User: A phenylalanine sits on a helix amid leucines, valines and alanines, with glutamates and an arginine nearby. That is the site on ClpS, the ATP-dependent Clp protease adapter from Mycoplana, and the binder is a nanobody.

Target sequence: MSNKDTAVSPKAAAKLQRPRLYKVILINDDYTPREFVILVLRAVFRMSEDAGYRVMMTAHKMGTCVVVVCARDIAETKATEAVDLAKEAGFPLLFTTEPEG

Starting nanobody: DVQLVESGGGLVQPGGSLRLSCAASGDTSLIYEMGWYRQAPGKQRELVATINLDGSTTYADSVKGRFTISRDNAKNTVYLQMNSLRPEDTAVYYCNAKGLSTRRGNVDYWGQGTLVTVSS

Computed backbone of the complex, before any changes:
């Protein structure tokens, strides 16, 4: 009687984990103008001006603010894009990524 | 895209004054800096003055104390007040705006220029 499930069960493989989500986190700094932070949030993360203001103010008050939760590759791409735009404009604005959960 | 239109250039005697205007139109929502550059015949384009979103300004050393940049946000317009003009200020003056673009990185927009001639 041969082994039916010695490698990987098709049903177990189909139930493999969902992709882990990642947070993009805005880090407060004392050098980047508030209005510029809002522009980056609007340009890269497609926020409204009001939503961008709230995220910026949360980071100002709490030190950090979660901007979005998404797939890892999207989170890393968006964070890098935002940091690069700020760097080219001459500001030390920082976005980081970390797993959710 | 953004279009920039300069006005206010002309002929003026040494010691005189002119005020340049630059009106921005189009998709101006992501502009974070505006400024003025100038180019004299046979020379490289050089920075004259900038103004950022927070209202902070920079000036070339050659114009400090004589030129003032200002902005009217309601009109999307920047101004360059040029006082105590000298013959060496003779140049084509160009408006510049810097904006964010996720497709192209940061983008410089340029106007067509307005001629300022300082001569007796």
């Amino acid at each position: 009687m041969s082994n039916k499930d010695t490698a990987v069960s098709p049903k177990a493989a189909a139930k493999l984990q969902r992709p882990r989500l990642y947070k993009v986190i805005l880090i407060n700094d004392d050098y980047t103008p508030r209005e510029f932070v809002i522009l980056v949030l609007r340009a890269v993360f497609r926020m409204s001006e009001d939503a961008g203001y709230r995220v910026m103010m949360t980071a100002h008050k709490m030190g950090t603010c979660v901007v979005v939760v998404c797939a890892r590759d999207i989170a890393e791409t968006k964070a890098t894009e935002a940091v690069d735009l700020a760097k080219e404009a001459g500001f030390p604005l920082l976005f980081t990524t970390e797993p959710e959960g | 895209d953004v279009q920039l239109v300069e006005s206010g250039g002309g002929l003026v005697q040494p010691g005189g004054s002119l005020r340049l205007s630059c009106a921005a139109s189009g998709d101006t929502s992501l502009i974070y800096e505006m400024g003025w550059y100038r180019q004299a015949p046979g020379k490289q384009r050089e920075l004259v003055a900038t103004i950022n979103l927070d209202g902070s300004t920079t000036y070339a050393d050659s114009v400090k104390g004589r030129f003032t940049i200002s902005r009217d946000n309601a009109k999307n317009t920047v101004y360059l007040q040029m006082n105590s003009l000298r013959p060496e200020d003779t140049a084509v003056y160009y408006c510049n705006a810097k904006g964010l673009s996720t497709r192209r990185g940061n983008v410089d927009y340029w106007g067509q220029g307005t001629l300022v001639t300082v001569s007796s």

How do they meet?

Model: The structures are models, so every effect on binding is a prediction, not a measurement. Numbering runs sequentially along each chain, not by an antibody scheme.

That phenylalanine is the target's Phe36, contacted by the nanobody's Tyr32 in CDR1 and Leu100 in CDR3. From CDR2, Leu53 rests on the target's Glu35 and Leu39. The nanobody's Ser29 and Asn106 supply hydrogen bonds.

User: The opening round puts arginine in place of Asn52 and valine in place of Asn106. What happens?

Model: Predicted binding is greatly improved, and this becomes the current lead. Asn52 has no steady contact, whereas arginine lies against the target's Phe91. Val106 gives up a hydrogen bond to the backbone of the target's Leu85, keeps its own backbone bond to Glu88, and adds contact with Ala89. Both swaps plausibly cover nonpolar surface, though their contributions cannot be separated.

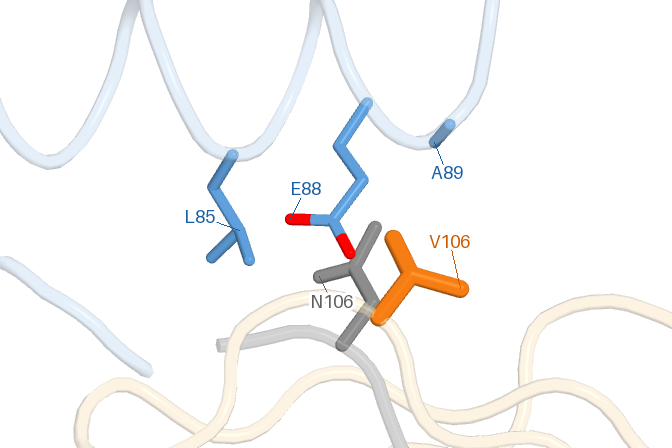
Valine (orange, new) in place of Asn106 (gray, old), with the target's Leu85, Glu88 and Ala89 in blue. These views use one predicted model apiece and draw its polar contacts as dashes; the discussion ignores those that don't recur across predictions.

User: What about alanine in place of Leu53, with threonine in place of Ser101?

Model: That is far inferior by the score. Alanine still reaches the target's Glu35 but loses Leu39, suggesting that a methyl group is too small here. Thr101 also loses serine's faint touch on the target's Leu85, so either swap may contribute.

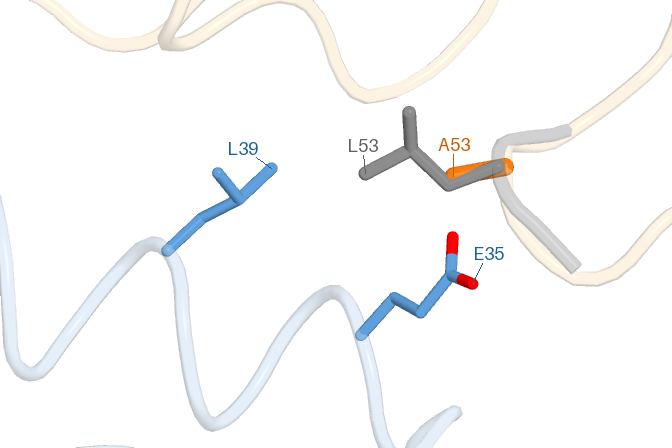
Alanine in place of Leu53, beside the target's Glu35 and Leu39.

User: And tyrosine in place of Gly105, in CDR3?

Model: It is predicted to destabilize the complex greatly. Like glycine, the ring only grazes the target's Leu85 and Glu88, while contacts elsewhere in the loop rearrange. Perhaps CDR3 needs glycine's backbone freedom.

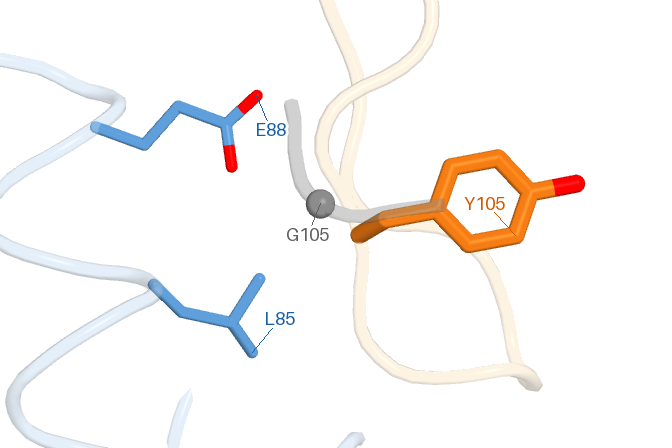
Tyrosine in place of Gly105, near the target's Leu85 and Glu88.

User: How does alanine in place of Thr102 fare, with threonine in place of Arg103?

Model: The pair is superior by the score and joins the current lead. Thr102 sits against the target's Ala43, Val44 and Glu81, which alanine merely brushes, and neither residue at 103 makes steady contact. The contacts do not explain the gain.

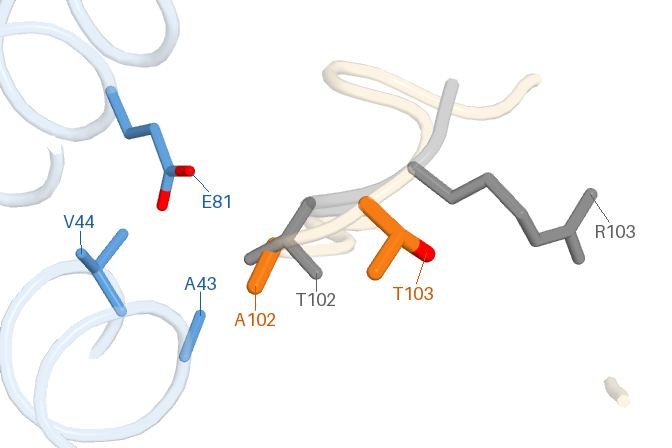
Alanine and threonine in place of Thr102 and Arg103, near the target's Ala43, Val44 and Glu81.

User: Next is proline in place of Leu100, with asparagine in place of Gly105.

Model: Predicted binding is sharply reduced. Leu100 spans the target's Phe36, Leu39, Val40 and Leu85, while proline, in a shifted pose, reaches just Leu39 and Ala43. Asn105 gains a hydrogen bond to the backbone of the target's Glu81, but Val106 loses its bond to Glu88. Poorer hydrophobic filling and a stiffer loop are both plausible causes.

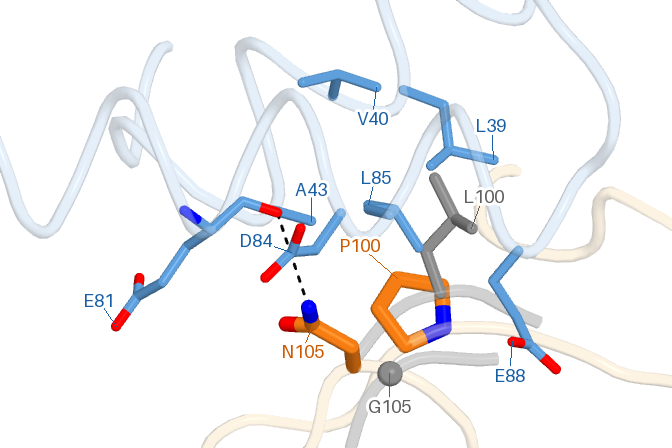
Proline and asparagine in place of Leu100 and Gly105, with target residues including Leu39, Val40, Glu81 and Leu85.

User: What does valine in place of Leu53 do?

Model: It is predicted to stabilize the complex and is carried forward. Valine keeps both of leucine's contacts, the target's Glu35 and Leu39, and the nanobody's Asp54 now settles on the target's Pro33. A shorter, branched side chain may let CDR2 sit closer while still reaching the leucine that alanine misses.

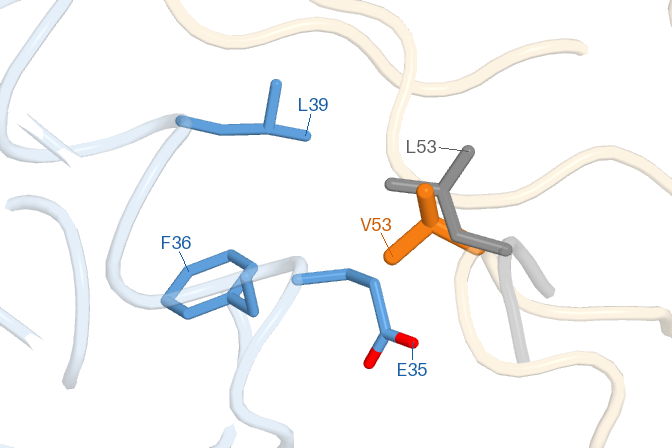
Valine in place of Leu53, beside the target's Glu35, Phe36 and Leu39.

User: And isoleucine in place of Thr28, in CDR1?

Model: Predicted binding is essentially unchanged, so the current lead keeps threonine. Neither side chain holds a contact with the target, which probably leaves the added hydrophobic surface nothing to cover.

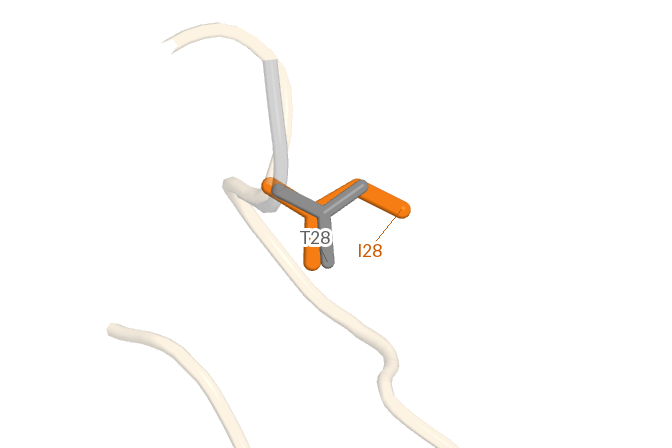
Isoleucine in place of Thr28, with no target residue close enough to draw.

User: Suppose we take isoleucine in place of Tyr32 and arginine in place of Asp54.

Model: The variant is far inferior by the score, and the model cannot place it reliably. In the current lead, Tyr32 lies on the target's Phe36 and Ala89, and Asp54 on Pro33. Losing the ring or reversing the charge could each matter, but there are no trustworthy new contacts to judge from.

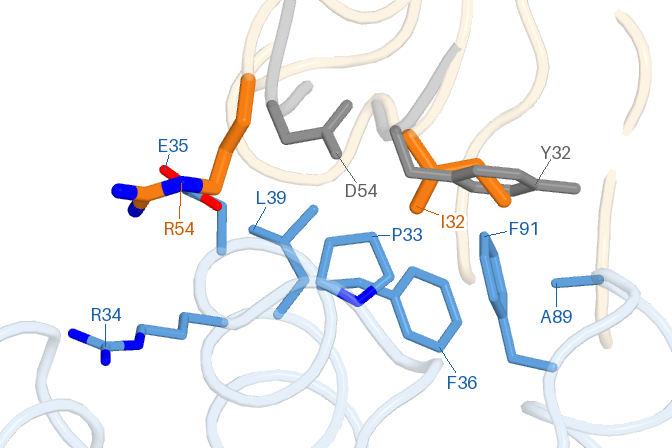
Isoleucine and arginine in place of Tyr32 and Asp54, laid onto the earlier pose near the target's Pro33, Phe36 and Ala89.

User: What of asparagine in place of Asp54, with phenylalanine in place of Val106?

Model: Predicted binding is greatly reduced, and the docking becomes uncertain. Valine fits against the target's Glu88 and Ala89, where a ring may be too bulky. Asparagine preserves the shape of the residue facing the target's Pro33 but removes its charge, so neither swap can be singled out.

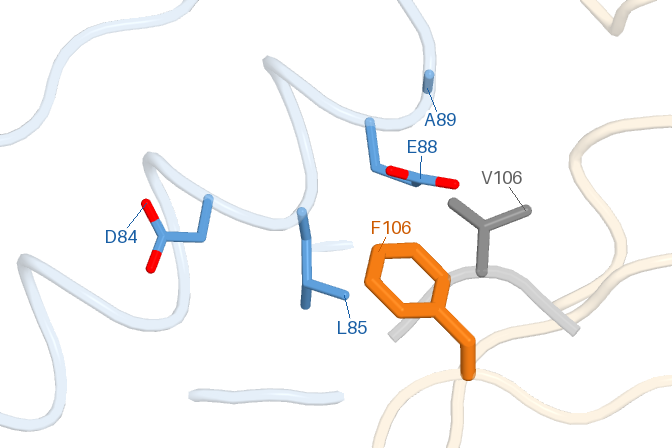
Phenylalanine in place of Val106, near the target's Leu85, Glu88 and Ala89.

User: This round has asparagine in place of Tyr32 and tyrosine in place of Leu100.

Model: Together they are predicted to destabilize the complex severely, and the nanobody adopts a different pose. Asn32 leaves the target's Phe36 and hydrogen-bonds to the backbone of Ala89. Tyr100 contacts the target's Phe36, Leu85 and Ala89 but misses Leu39 and Val40. A new hydrogen bond apparently cannot make up for the original hydrophobic fit.

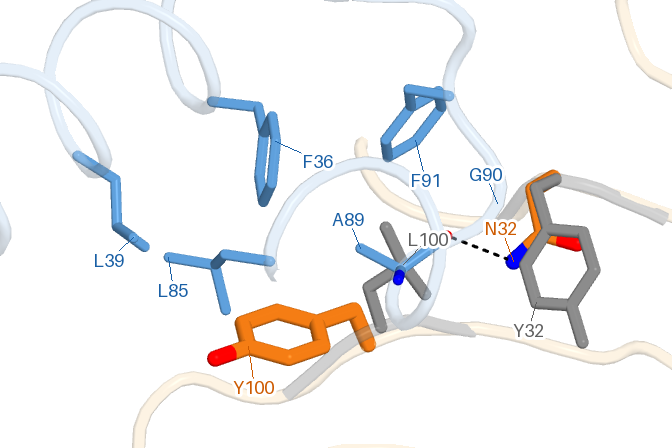
Asparagine and tyrosine in place of Tyr32 and Leu100, with the old binder laid onto the new pose near the target's Phe36, Leu85 and Ala89.

User: How about alanine in place of Asp54 and proline in place of Gly105?

Model: By the score, this is far inferior, and no dependable pose emerges. The swaps shorten the side chain that meets the target's Pro33 and make a flexible point in CDR3 rigid. The latter fits the idea that the loop needs glycine, without isolating it.

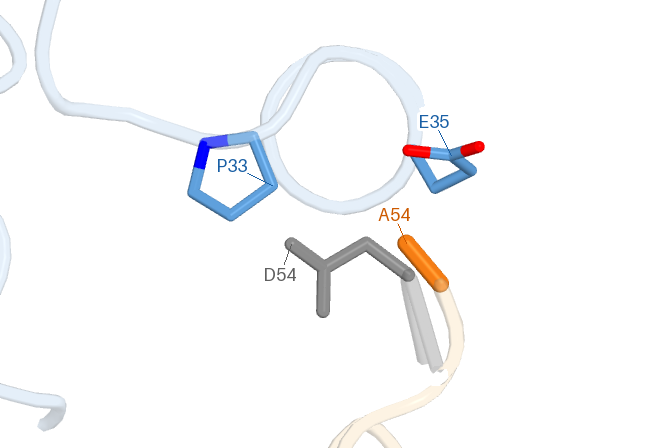
Alanine in place of Asp54, laid onto the earlier pose beside the target's Pro33 and Glu35.

User: And valine in place of Ile31, with tryptophan in place of Tyr32?

Model: Predicted binding is much reduced. Position 31 only skims the target's Leu39 either way. Tryptophan keeps the target's Phe36 and Ala89 and adds Leu39 and Phe91, but the nanobody's Leu30, Val53 and Asp54 lose their respective contacts with Ala43, Leu39 and Pro33. The larger ring seems to displace its neighbors.

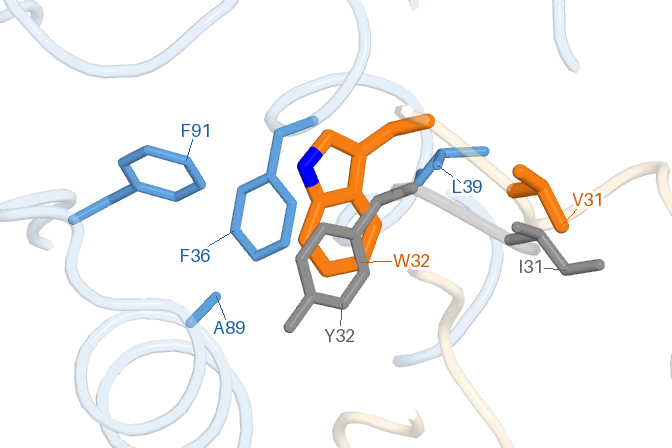
Valine and tryptophan in place of Ile31 and Tyr32, near the target's Phe36, Leu39, Ala89 and Phe91.

User: What follows from glycine in place of Asp54 and glutamate in place of Leu100?

Model: The pair is predicted to destabilize the complex greatly, leaving its arrangement in doubt. In the current lead's pose, glutamate would put a charge among the target's Phe36, Leu39, Val40 and Leu85, which is usually costly. Glycine also removes the side chain next to the target's Pro33.

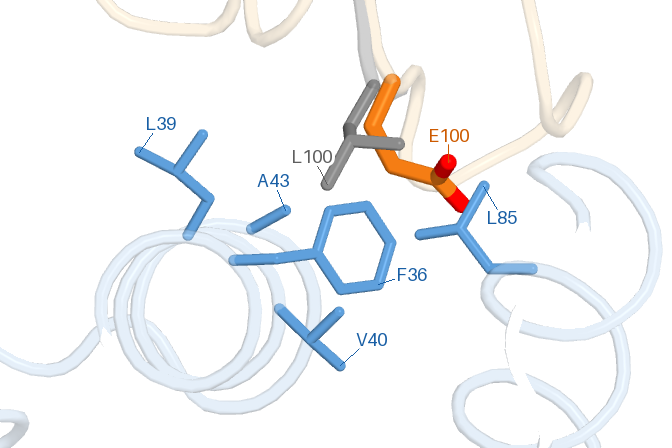
Glutamate in place of Leu100, laid onto the earlier pose among the target's Phe36, Leu39, Val40, Ala43 and Leu85.

User: What about tryptophan in place of Tyr32 on its own?

Model: It is far inferior by the score, with no reliable placement this time. The ring swap thus does harm without any change at 31. Tyrosine's size probably suits the space by the target's Phe36 and Ala89 better.

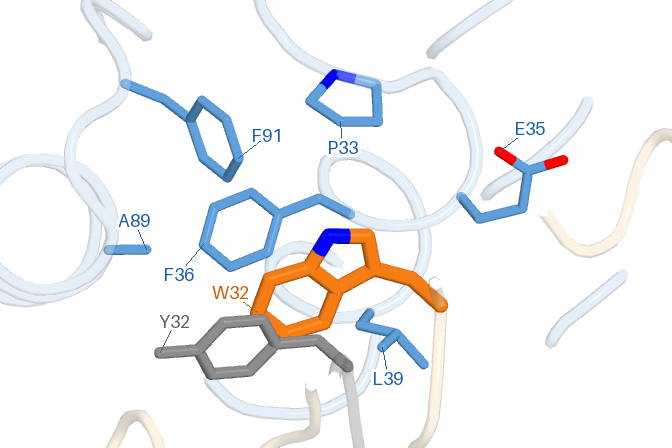
Tryptophan in place of Tyr32, with target residues including Phe36, Leu39, Ala89 and Phe91.

User: Then histidine in place of Asp54, with asparagine in place of Val106?

Model: Predicted binding is heavily reduced, and the pose is unresolved. Restoring the starting asparagine puts a polar group where valine meets the target's Ala89, while histidine changes both size and charge beside Pro33. Either could be responsible.

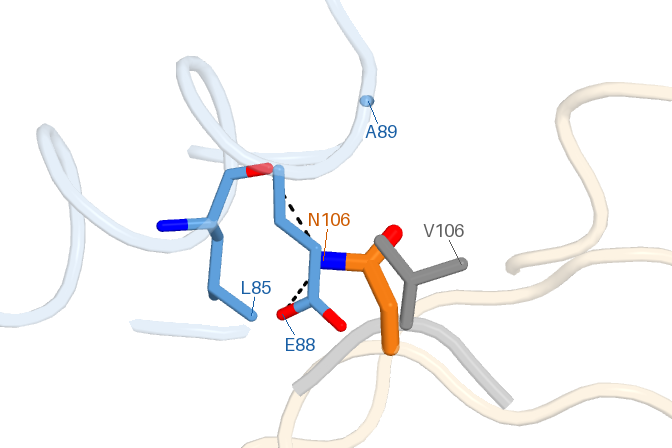
Asparagine in place of Val106, near the target's Leu85, Glu88 and Ala89.

User: In CDR1, what of valine in place of Ser29 and tyrosine in place of Leu30?

Model: They are predicted to destabilize the complex greatly, and the nanobody docks differently. Leu30 lies on the target's Leu39 and Ala43, whereas tyrosine ends up against Pro33, Glu35, Phe36 and Phe91. Val29 loses serine's light touch on the target's Leu39 and Arg42. The original position may lack room for these larger side chains.

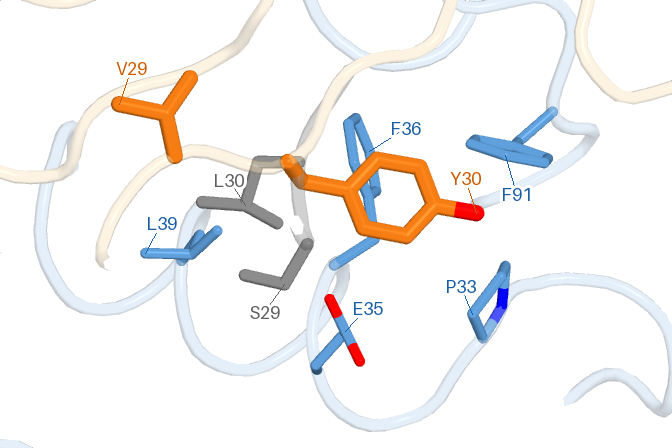
Valine and tyrosine in place of Ser29 and Leu30, with the old binder laid onto the new pose near the target's Pro33, Phe36, Leu39 and Phe91.

User: And arginine in place of Ser56, with serine in place of Gly99?

Model: Predicted binding is improved, and both swaps enter the current lead. Neither position, in CDR2 or CDR3, steadily touches the target before or after, so the contacts offer no explanation. An effect on loop shape or overall charge is conceivable.

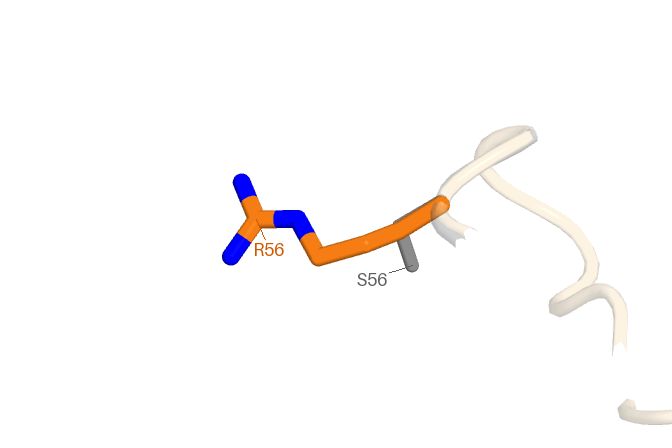
Arginine in place of Ser56, with no target residue close enough to draw.

User: How does valine in place of Arg52 do, with phenylalanine in place of Asp54?

Model: The result is far inferior by the score. Valine loses arginine's contact with the target's Phe91, and phenylalanine meets Glu35 instead of Pro33. Between them, the nanobody's Val53 comes off the target's Glu35 and Leu39, suggesting that CDR2 as a whole is unseated.

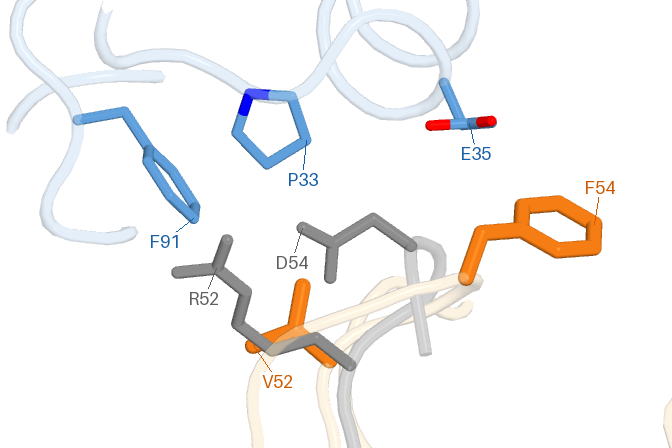
Valine and phenylalanine in place of Arg52 and Asp54, near the target's Pro33, Glu35 and Phe91.

User: What happens with tryptophan in place of Val53?

Model: Predicted binding is greatly reduced. Valine nestles against the target's Glu35, Phe36 and Leu39, while tryptophan keeps no steady contact. Taken with the alanine and leucine results, this suggests a spot for a modest aliphatic side chain.

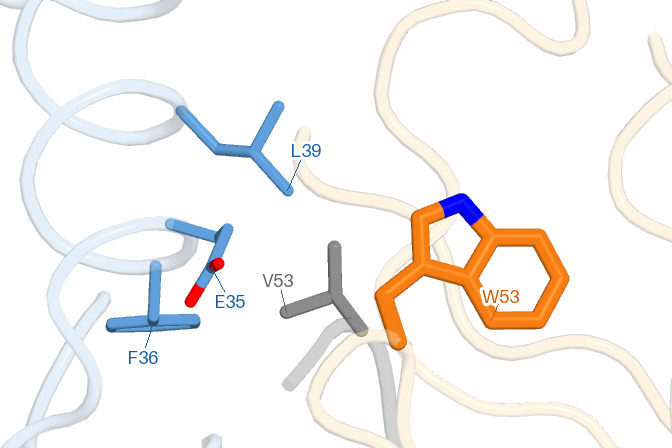
Tryptophan in place of Val53, near the target's Glu35, Phe36 and Leu39.

User: Which design is best overall, and what does this target want?

Model: The best carries Arg52, Val53, Arg56, Ser99, Ala102, Thr103 and Val106. It is far superior to the start by the score, and its interface is modeled with confidence.

Final nanobody: DVQLVESGGGLVQPGGSLRLSCAASGDTSLIYEMGWYRQAPGKQRELVATIRVDGRTTYADSVKGRFTISRDNAKNTVYLQMNSLRPEDTAVYYCNAKSLSATRGVVDYWGQGTLVTVSS

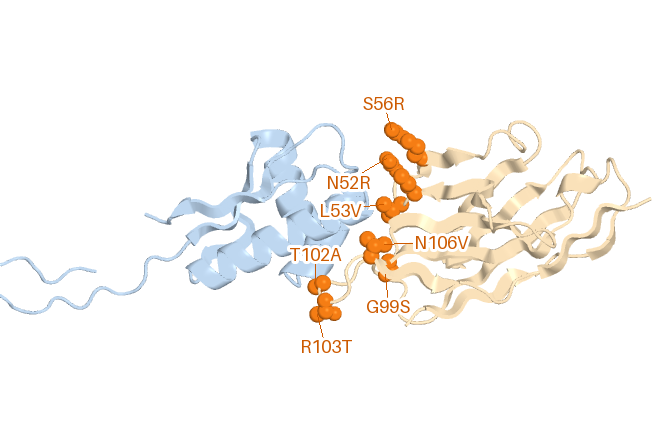
The whole final complex, target pale blue and binder pale orange, with side chains that differ from the start as orange spheres.

The predictions favor closely sized hydrophobic side chains around the target's Phe36 and Leu39: tyrosine at nanobody position 32, valine at 53, and leucine at 30 and 100. At the edges, they favor Arg52 on the target's Phe91, Asp54 on Pro33, and Val106 on Glu88 and Ala89. The backbones of the nanobody's Ser29 and Val106 hydrogen-bond to the target's Arg42 and Glu88, respectively.

They disfavor tryptophan at 32 or 53 and tyrosine in place of Gly105, each tested alone. Paired swaps also argue, less directly, against replacing Leu100 or Asp54, or shrinking position 53 to alanine. Across these models, a larger side chain or an extra contact tends not to pay when it disturbs how the loops sit together.